The target is an ester cyclase from a Chloroflexota bacterium.

Target sequence: MKKPIEDNLHLNVNVLDAYLYYALHSYPMASHEGDQHMRESTWETNKVLLLQLFEQAIHRGNLAIVDEIFSNDFLDHSTPGQPAGPQGVKDYFISIRTGFPDMRVAIDDIIAEGDRVVVRTTWHGTHQGTYEGVPPTGRQAARTLIQIFRIRDGRIVEEWNEGGGLLDSVQKDSR

Starting nanobody, numbered sequentially along the chain: DVQLQASGGGSVQAGGSLRLSCVASQNLNQFFGMGWYRQVPGSQRERVALIIEEVTAYAGSVEGRFTISRDNAKNSIYLQMNNLKPEDSAVYYCRAVGDSAYWGQGTQVTVSS

Co-folded model of the target and the binder:
Amino acid sequence: MKKPIEDNLHLNVNVLDAYLYYALHSYPMASHEGDQHMRESTWETNKVLLLQLFEQAIHRGNLAIVDEIFSNDFLDHSTPGQPAGPQGVKDYFISIRTGFPDMRVAIDDIIAEGDRVVVRTTWHGTHQGTYEGVPPTGRQAARTLIQIFRIRDGRIVEEWNEGGGLLDSVQKDSR
Amino acid sequence: DVQLQASGGGSVQAGGSLRLSCVASQNLNQFFGMGWYRQVPGSQRERVALIIEEVTAYAGSVEGRFTISRDNAKNSIYLQMNNLKPEDSAVYYCRAVGDSAYWGQGTQVTVSS
């Protein structure tokens, strides 16, 4: 009984709802005046790729999405020790799901311009496994994150990010 | 187990059109992503088109000329190829990705000058 019924019902409807939501709420700002039609189609595609990344990799634990949308030359500029390409990304998502099996990502803002997408997200879950060497505390964890992705031909080629750590929120009350 | 059967290749002159088809042995709704790849002898497969959920992405070399689409009722994915160039000559493969990834058998496209 690990897989809720709503996961099966969720597969088709939730993706369509998320696409419609972001298509309606995530217009690029004023720099789009005079832009080409091709650019608008491209940024909609880029937003959907990011939506699918969080849904498949975090919510469902399906890391096949990483192989499909990350470049073999991918670089996370905010994680200098991470190996290039998809494997470092997979290892990161595995570590998150190990520490926080119930992790959810809420997309608070998504903004696209040209070949870049900026997402502002809230991550929340329960600290139920070892994460970054810290044994499970059972406490709720939350953080906000801002990520900038560059995307070319439907592949994420690089990332910058800023935000707090997940363990910051589980440790503050114990002080 | 999922099987993908690609077809519709052939020979055309430059400027012509072809439509490739890929029929899946199971419903397409189990896949989050599908695509078309191509390979010339001695090279790695390159992705030319991707469809995830209802949005598409293309390699720069085919954008504006190729269109990927899906038909859930027929369990099929298509690649409409217009204004074909000799550089488009390759074996074309479809791919579907859900919990696992699957490849179709190749179909040859040959574009003559």
């Amino acid at each position: 009984m690990k897989k809720p019924i709503e996961d099966n019902l969720h597969l088709n409807v939730n993706v369509l709802d998320a696409y419609l939501y972001y298509a309606l709420h995530s217009y690029p700002m004023a720099s789009h005046e005079g832009d080409q039609h091709m650019r608008e189609s491209t940024w909609e595609t880029n937003k959907v790729l990011l939506l699918q990344l969080f849904e498949q990799a975090i919510h469902r634990g399906n890391l096949a999405i990483v192989d499909e949308i990350f470049s073999n030359d991918f670089l996370d500029h905010s994680t200098p020790g991470q190996p290039a390409g998809p494997q470092g990304v997979k290892d990161y998502f595995i570590s998150i799901r190990t520490g926080f099996p119930d992790m959810r990502v809420a997309i608070d803002d998504i903004i696209a311009e040209g070949d870049r997408v900026v997402v502002r997200t809230t991550w929340h879950g329960t600290h139920q496994g070892t994460y970054e060497g810290v044994p499970p505390t059972g406490r709720q964890a939350a953080r906000t994150l801002i990520q900038i992705f560059r995307i070319r031909d439907g592949r994420i080629v690089e990332e910058w990010n800023e935000g707090g750590g997940l363990l910051d929120s589980v440790q503050k009350d114990s002080r | 187990d999922v099987q993908l059967q690609a077809s519709g290749g052939g020979s055309v002159q430059a400027g012509g059109s072809l439509r490739l088809s890929c029929v899946a042995s199971q419903n397409l709704n189990q896949f989050f992503g599908m695509g078309w790849y191509r390979q010339v002898p001695g090279s790695q497969r390159e992705r030319v088109a991707l469809i995830i959920e209802e949005v598409t992405a293309y390699a720069g070399s085919v954008e504006g000329r190729f269109t990927i689409s899906r038909d859930n009722a027929k369990n099929s994915i298509y690649l409409q190829m217009n204004n074909l160039k000799p550089e488009d000559s390759a074996v074309y493969y479809c791919r579907a990705v859900g919990d696992s990834a699957y490849w179709g058998q190749g179909t040859q496209v040959t574009v003559s000058s």

All structures and binding effects described here are computed estimates, and none has been tested by experiment.

Trial 1 makes the mutation A57I in the binder's CDR2, and predicted binding becomes much stronger. Ala57 packs only against the target's Thr45, whereas isoleucine keeps that contact and also reaches the target's Leu49 and Gly154. The larger, branched side chain probably fills a partly hydrophobic space that a methyl group leaves open. The gain comes despite the loss of two backbone hydrogen bonds, from binder Thr56 to target Thr45 and from binder Gly98 to target Asn62. A57I is carried forward.

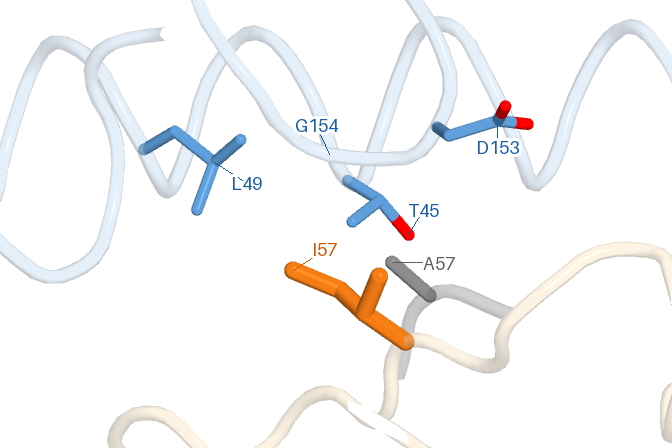
A57I, with the old side chain in gray, the new one in orange, and target Thr45, Leu49, Asp153 and Gly154 in blue. Only one of the repeated predictions is pictured each time, with dashes for its possible hydrogen bonds; the discussion ignores those that don't recur across predictions.

Trial 2 tries I57E at the same position, and by the model this variant is far less likely to bind. Where isoleucine rests against the target's Thr45, Leu49 and Gly154, the glutamate variant has no reliable placement, so its contacts cannot be read. A charged group would plausibly be costly to bury beside a leucine. Ile57 stays.

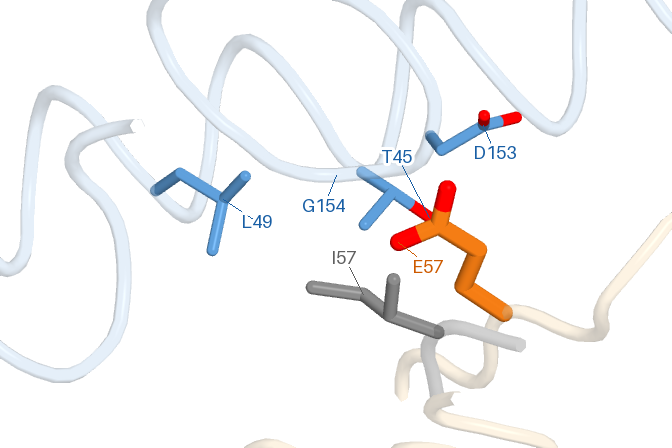
I57E beside target Thr45, Leu49, Asp153 and Gly154.

In trial 3, F32Y in CDR1 leaves predicted binding much weaker. In the best design so far, Phe32 lies against the target's Gln56 and Ile65, both in helices. With tyrosine, the model cannot settle on a bound arrangement. The only added group is a hydroxyl, which suggests that the tip of the ring has little spare room or no suitable hydrogen-bond partner.

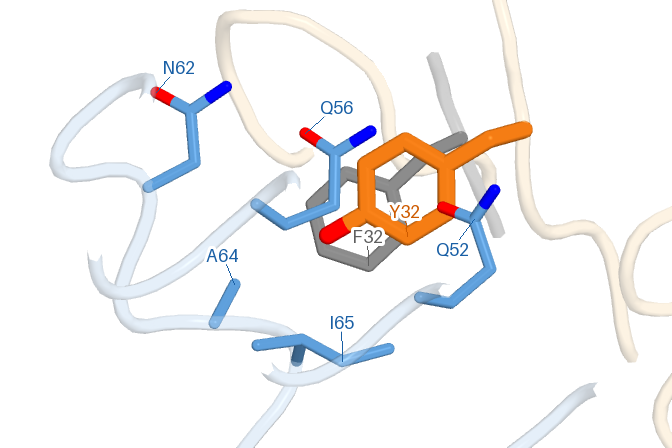
F32Y among target Gln52, Gln56, Asn62, Ala64 and Ile65.

Trial 4 pairs F32N in CDR1 with I52P in CDR2, and the modeled chance of binding falls sharply. Beforehand, binder Phe32 contacts target Gln56 and Ile65, and binder Ile52 contacts target Gln52. Afterward, the nanobody's position is uncertain. Asparagine gives up a broad nonpolar ring and proline may distort the CDR2 backbone, so either could be responsible. Neither is kept.

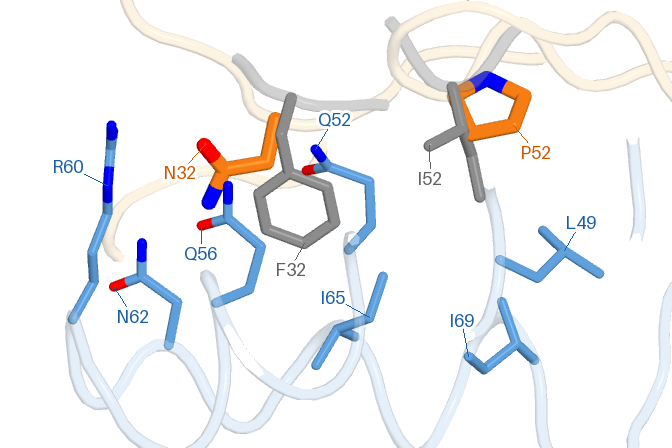
F32N and I52P laid onto the earlier design's pose, near target Leu49, Gln52, Gln56 and Ile65.

Trial 5 combines T56F in CDR2 with R95N in CDR3, giving much weaker predicted binding. Binder Thr56 only grazes target Thr45, but binder Arg95 lies against target Glu68 and forms a salt bridge with it. No dependable complex emerges for the variant. Asparagine is short and neutral and cannot replace that charge pair, which is a reasonable explanation, although the added bulk at position 56 may also matter.

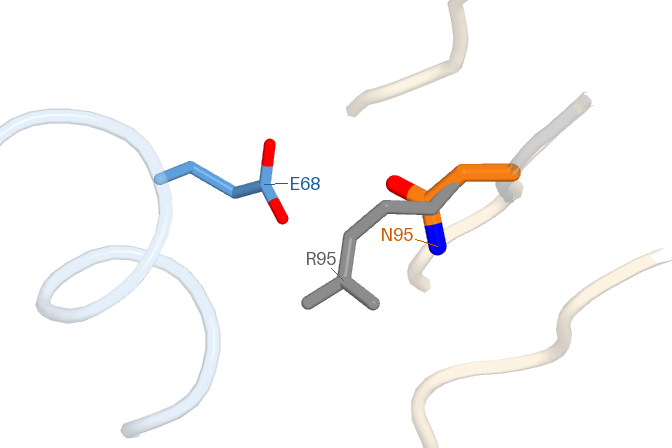
R95N laid onto the earlier design's pose, with target Glu68.

Trial 6 introduces G98L in CDR3, and the design is less likely to bind, by the model. Glycine and leucine both make only glancing contact with the target's Asn62 and Ala64, so the contacts do not explain the decline. The loop may prefer glycine's backbone freedom, and the larger side chain gains no evident packing in exchange. Gly98 is retained.

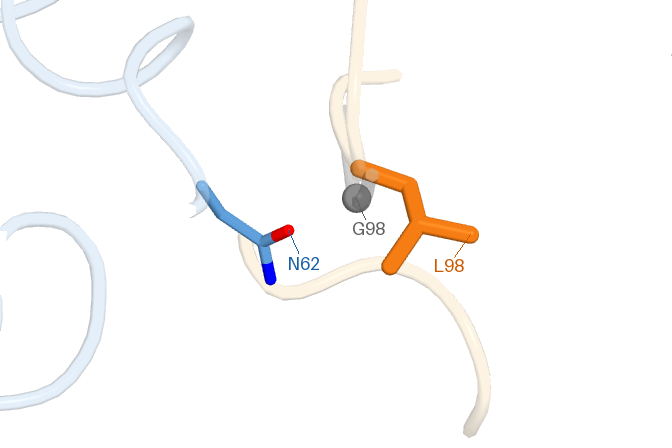
G98L next to target Asn62.

With R95W alone in trial 7, predicted binding is far weaker. This CDR3 mutation removes the arginine that packs and pairs with target Glu68, and the model no longer places the nanobody with confidence. Tryptophan offers plenty of surface, but it is rigid and uncharged. Together with trial 5, this suggests that the position needs a long, flexible, positive side chain.

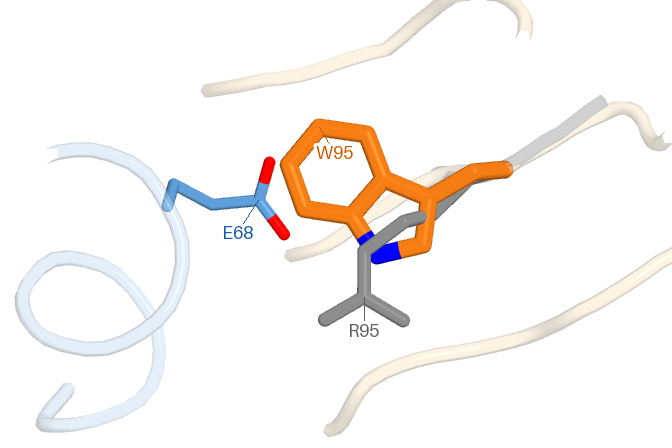
R95W superimposed on the earlier design's pose, beside target Glu68.

Trial 8 returns to CDR1 with F32L, which the model finds much less likely to bind. The phenylalanine contacts with target Gln56 and Ile65 give way to an interface too uncertain to interpret. Leucine is also hydrophobic, so that property alone appears insufficient. Given the tyrosine result, the site seems to favor a flat ring with an unsubstituted tip, and Phe32 stays.

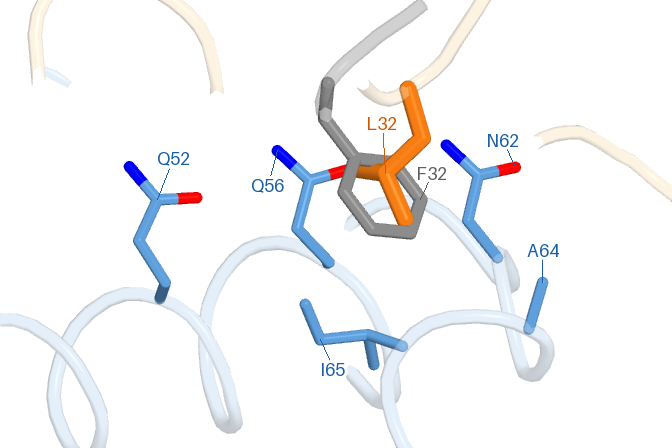
F32L with target Gln52, Gln56, Asn62, Ala64 and Ile65.

Trial 9 makes I52H in CDR2 and V97Q in CDR3, and predicted binding weakens greatly. In the best design so far, Ile52 meets target Gln52, while Val97 sits against target Ala64 and Glu68. The variant yields no trustworthy pose. Both mutations put polar groups where branched hydrocarbons were packed, which may be unfavorable, but their effects cannot be separated. Both are dropped.

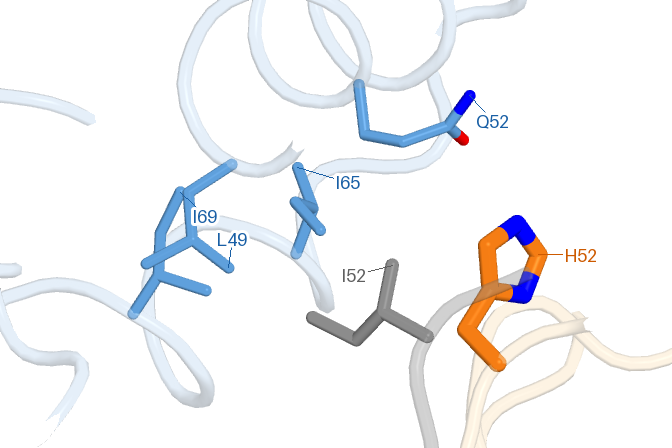
I52H laid onto the earlier design's pose, among target Leu49, Gln52, Ile65 and Ile69.

Trial 10 brings G33S into CDR1, and predicted binding is stronger. Gly33 has no steady contact with the target, whereas serine touches target Glu68 and forms a hydrogen bond with it. A small hydrogen-bond donor suits a carboxylate, and this probably contributes to the gain. The surrounding contacts shift too: binder Phe32 now also reaches target Ala64 and Glu68, and binder Gly98 recovers its backbone hydrogen bond to target Asn62. In exchange, binder Tyr37 loses a hydrogen bond to target Glu68, binder Val97 loses contact with target Ala64, and binder Arg95 keeps its salt bridge but no longer packs against the glutamate. G33S joins A57I in the best design so far.

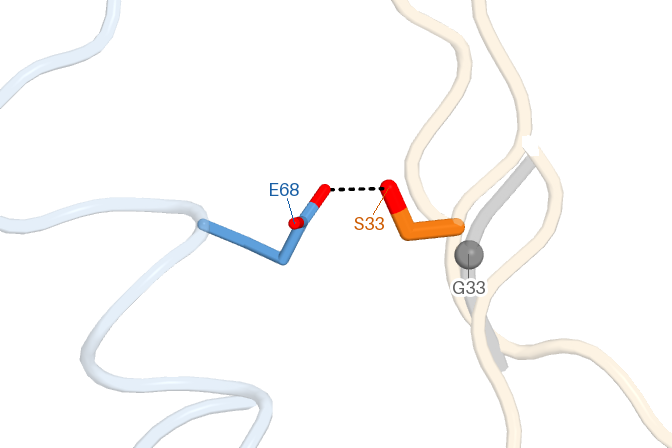
G33S beside target Glu68.

Trial 11 combines I52N in CDR2 with R95F, V97A and D99E in CDR3, and by the model the result is far less likely to bind. Of the binder residues replaced, Ile52 contacts target Gln52, Arg95 and Val97 engage target Glu68, and Asp99 just brushes target Asn62. The new side chains cannot be assessed because the complex is poorly defined. Losing the Arg95 salt bridge is a likely contributor, in line with trial 7, but this trial says little about the other three mutations individually.

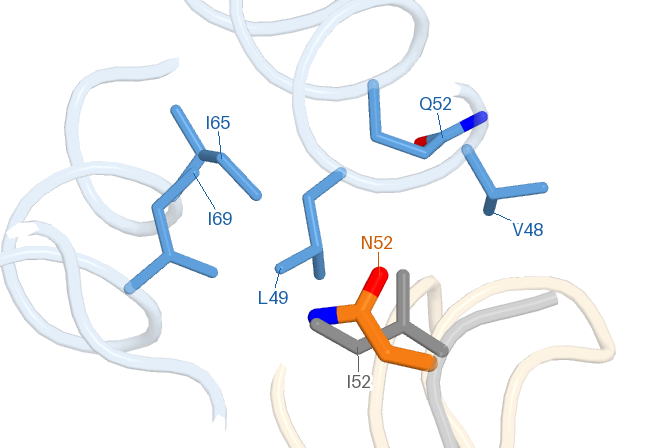
I52N superimposed on the earlier design's pose, with target Val48, Leu49, Gln52, Ile65 and Ile69.

In trial 12, E53L in CDR2 weakens predicted binding. Both glutamate and leucine lie against target Gln52, so the contacts offer no clear cause. Trading the charge for a bulky hydrophobic group beside this polar residue brings no modeled benefit, and the mutation is set aside.

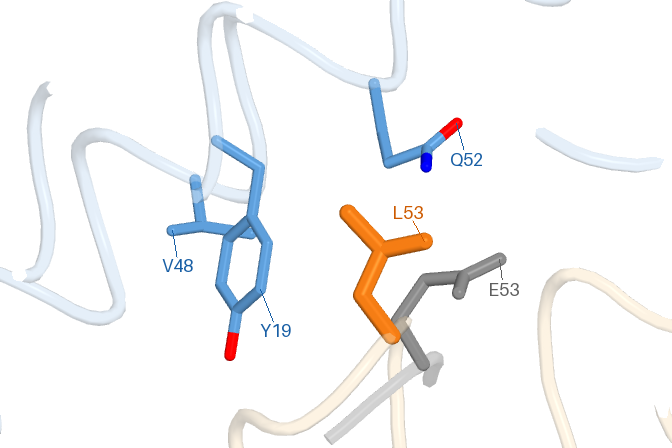
E53L near target Tyr19, Val48 and Gln52.

Trial 13 makes E53A and V55A together in CDR2, and the model rates the design more likely to bind. The partners are unchanged: binder position 53 still meets target Gln52, and position 55 still meets target Thr45 and Val48. Smaller side chains may let the loop sit more comfortably against this helical surface. That reading fits the leucine result better than charge removal alone would, but neither alanine is tested separately. Both are carried forward.

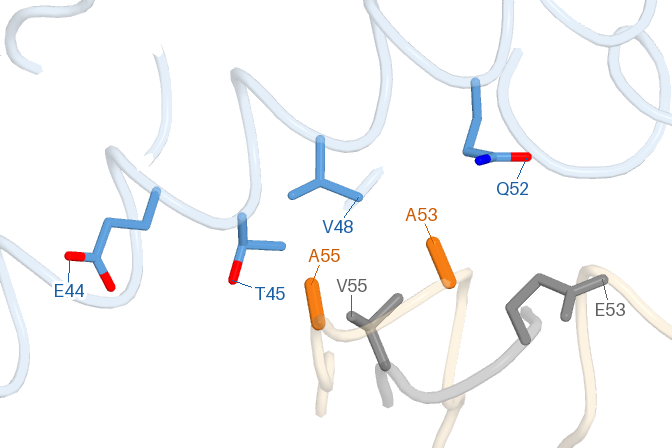
V55A and E53A with target Glu44, Thr45, Val48 and Gln52.

Trial 14 places Q30D in CDR1, and predicted binding is essentially unchanged. Neither glutamine nor aspartate makes a persistent contact with the target, so the added charge presumably has little to act on. The best design so far keeps Gln30.

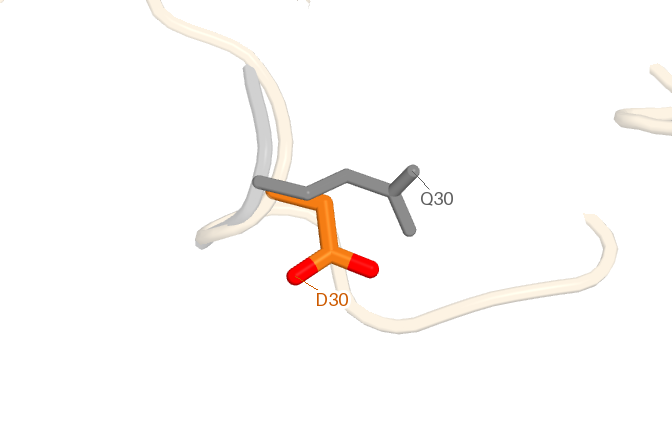
Q30D, with no target residue close enough to be drawn.

Trial 15 tests S100E in CDR3, which leaves the design about as likely to bind, by the model. This position also lacks a steady target contact before and after the mutation. A longer, acidic side chain seems to be tolerated without adding anything, and the variant is not adopted.

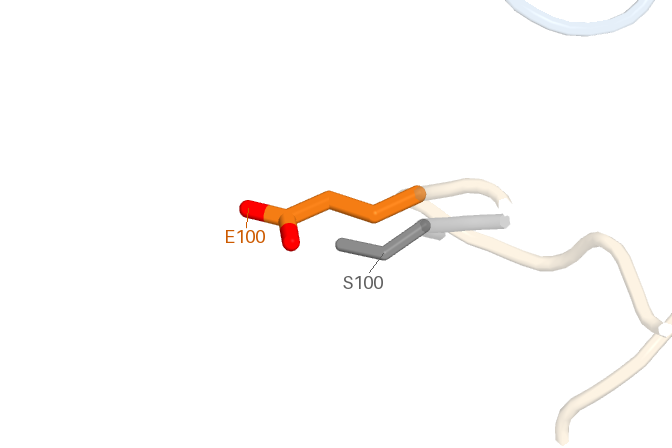
S100E, with no target residue near enough to appear.

Trial 16 applies F32A and S33G in CDR1, I52A in CDR2 and V97P in CDR3, and predicted binding drops steeply. In the best design so far, Phe32 spans target Gln56, Ala64, Ile65 and Glu68. Binder Ser33 and Val97 also engage that glutamate, and binder Ile52 now rests on target Leu49. The variant has no convincing bound position. Removing the ring, the serine hydroxyl and most of the isoleucine probably strips away too much interface, and proline may also strain CDR3.

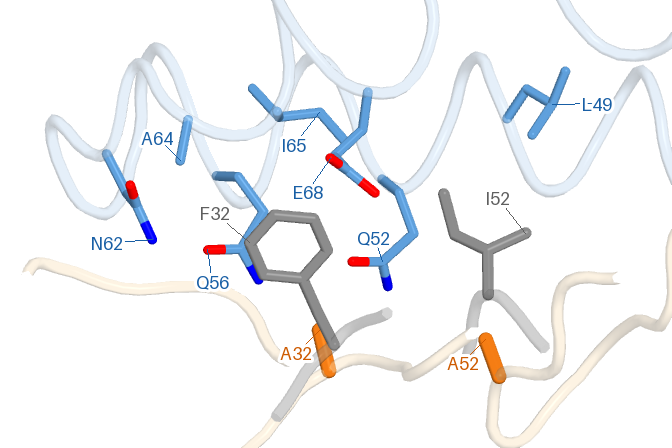
F32A and I52A laid onto the earlier design's pose, near target Leu49, Gln52, Gln56, Ala64, Ile65 and Glu68.

Trial 17 joins F32Y in CDR1 and I57H in CDR2 with R95N and G98L in CDR3, and the model judges binding much less likely. These mutations alter the binder's Phe32 ring, its Ile57 contact with target Thr45, Leu49 and Gly154, its salt bridge to target Glu68, and the glycine whose backbone bonds to target Asn62. No reliable arrangement is found afterward. F32Y and G98L each weaken predicted binding alone in earlier trials, and the added mutations evidently do not compensate. None is kept.

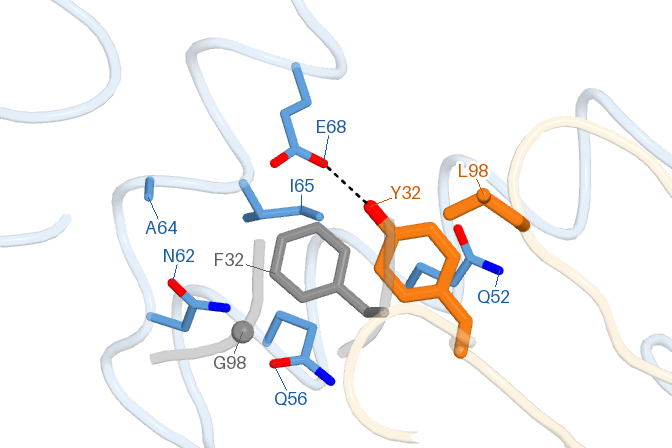
F32Y and G98L with target Gln52, Gln56, Asn62, Ala64, Ile65 and Glu68.

Trial 18 combines N29D in CDR1 and L50M in CDR2 with V97A and S100E in CDR3, and predicted binding grows stronger. Binder positions 29 and 100 have no steady target contact in either form, and position 50 only skims target Glu68 as leucine or methionine. Ala97 packs against that glutamate as valine does. Elsewhere, binder Arg95 regains its packing against target Glu68, while the backbone hydrogen bond from binder Gly98 to target Asn62 is lost. A smaller residue at 97 might give the arginine room to settle, but the contacts do not establish a cause and no single mutation can take the credit. S100E alone makes little difference in trial 15, and the presence of V97A here shows that a mutation from an unfavorable combination, as in trial 11, can still be usable. All four are kept.

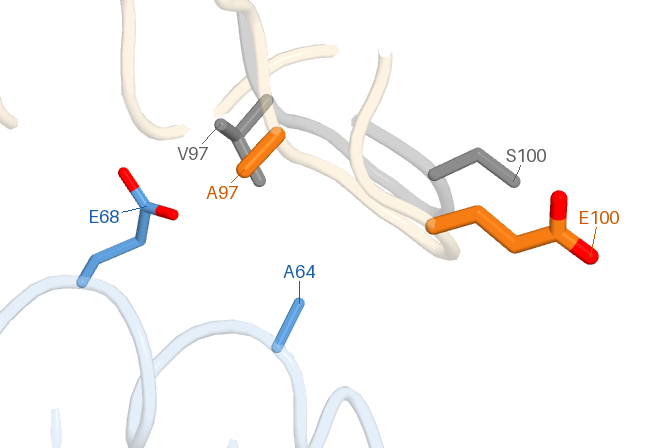
V97A and S100E, with target Ala64 and Glu68.

The design from trial 18 is the best overall. It carries N29D, G33S, L50M, E53A, V55A, A57I, V97A and S100E, its interface is modeled with confidence, and its predicted binding is much stronger than that of the starting nanobody.

Final sequence: DVQLQASGGGSVQAGGSLRLSCVASQNLDQFFSMGWYRQVPGSQRERVAMIIAEATIYAGSVEGRFTISRDNAKNSIYLQMNNLKPEDSAVYYCRAAGDEAYWGQGTQVTVSS

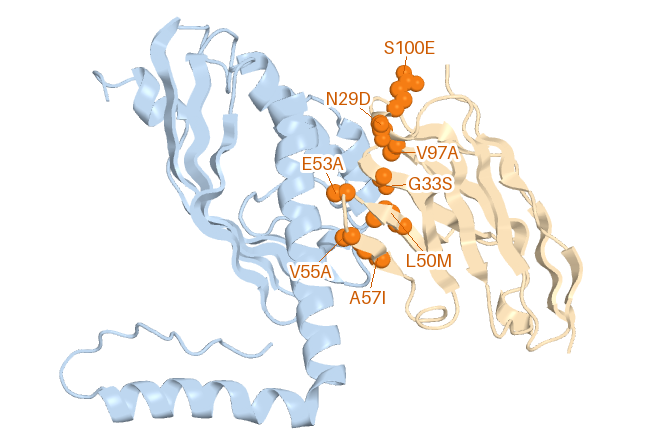
The final complex, with the target in pale blue, the binder in pale orange and the side chains that differ from the start as orange spheres.

The predictions favor a binder that surrounds the target's Glu68 and fits closely against the neighboring helical surface. Around that glutamate, they favor arginine at binder position 95 for a salt bridge, serine at 33 for a hydrogen bond, and a compact nonpolar residue, alanine or valine, at 97. Binder position 32 does best as phenylalanine, lying across target Gln56, Ala64, Ile65 and Glu68. Position 57 does best as isoleucine, reaching target Thr45, Leu49 and Gly154, and the alanine pair at 53 and 55 suits target Gln52, Thr45 and Val48.

Two further binder residues are worth preserving on less direct evidence. Ile52 contacts target Leu49 and Gln52, and every variant that replaces it has much weaker predicted binding, though always alongside other mutations. Framework Arg47 forms hydrogen bonds to the backbone of target Glu68, Asp153 and Gly154 while lying against the like-charged target Arg155, and no trial varies it.

The predictions argue against tyrosine or leucine at binder position 32, a negative charge at 57, loss of the arginine at 95, and leucine at 53 or 98. Acidic residues appear to be tolerated at 29, 30 and 100, which make no steady contact with the target. Where the binder does touch, the model favors side chains matched in shape and charge, and added hydrophobic bulk helps only at position 57, where it gains new partners.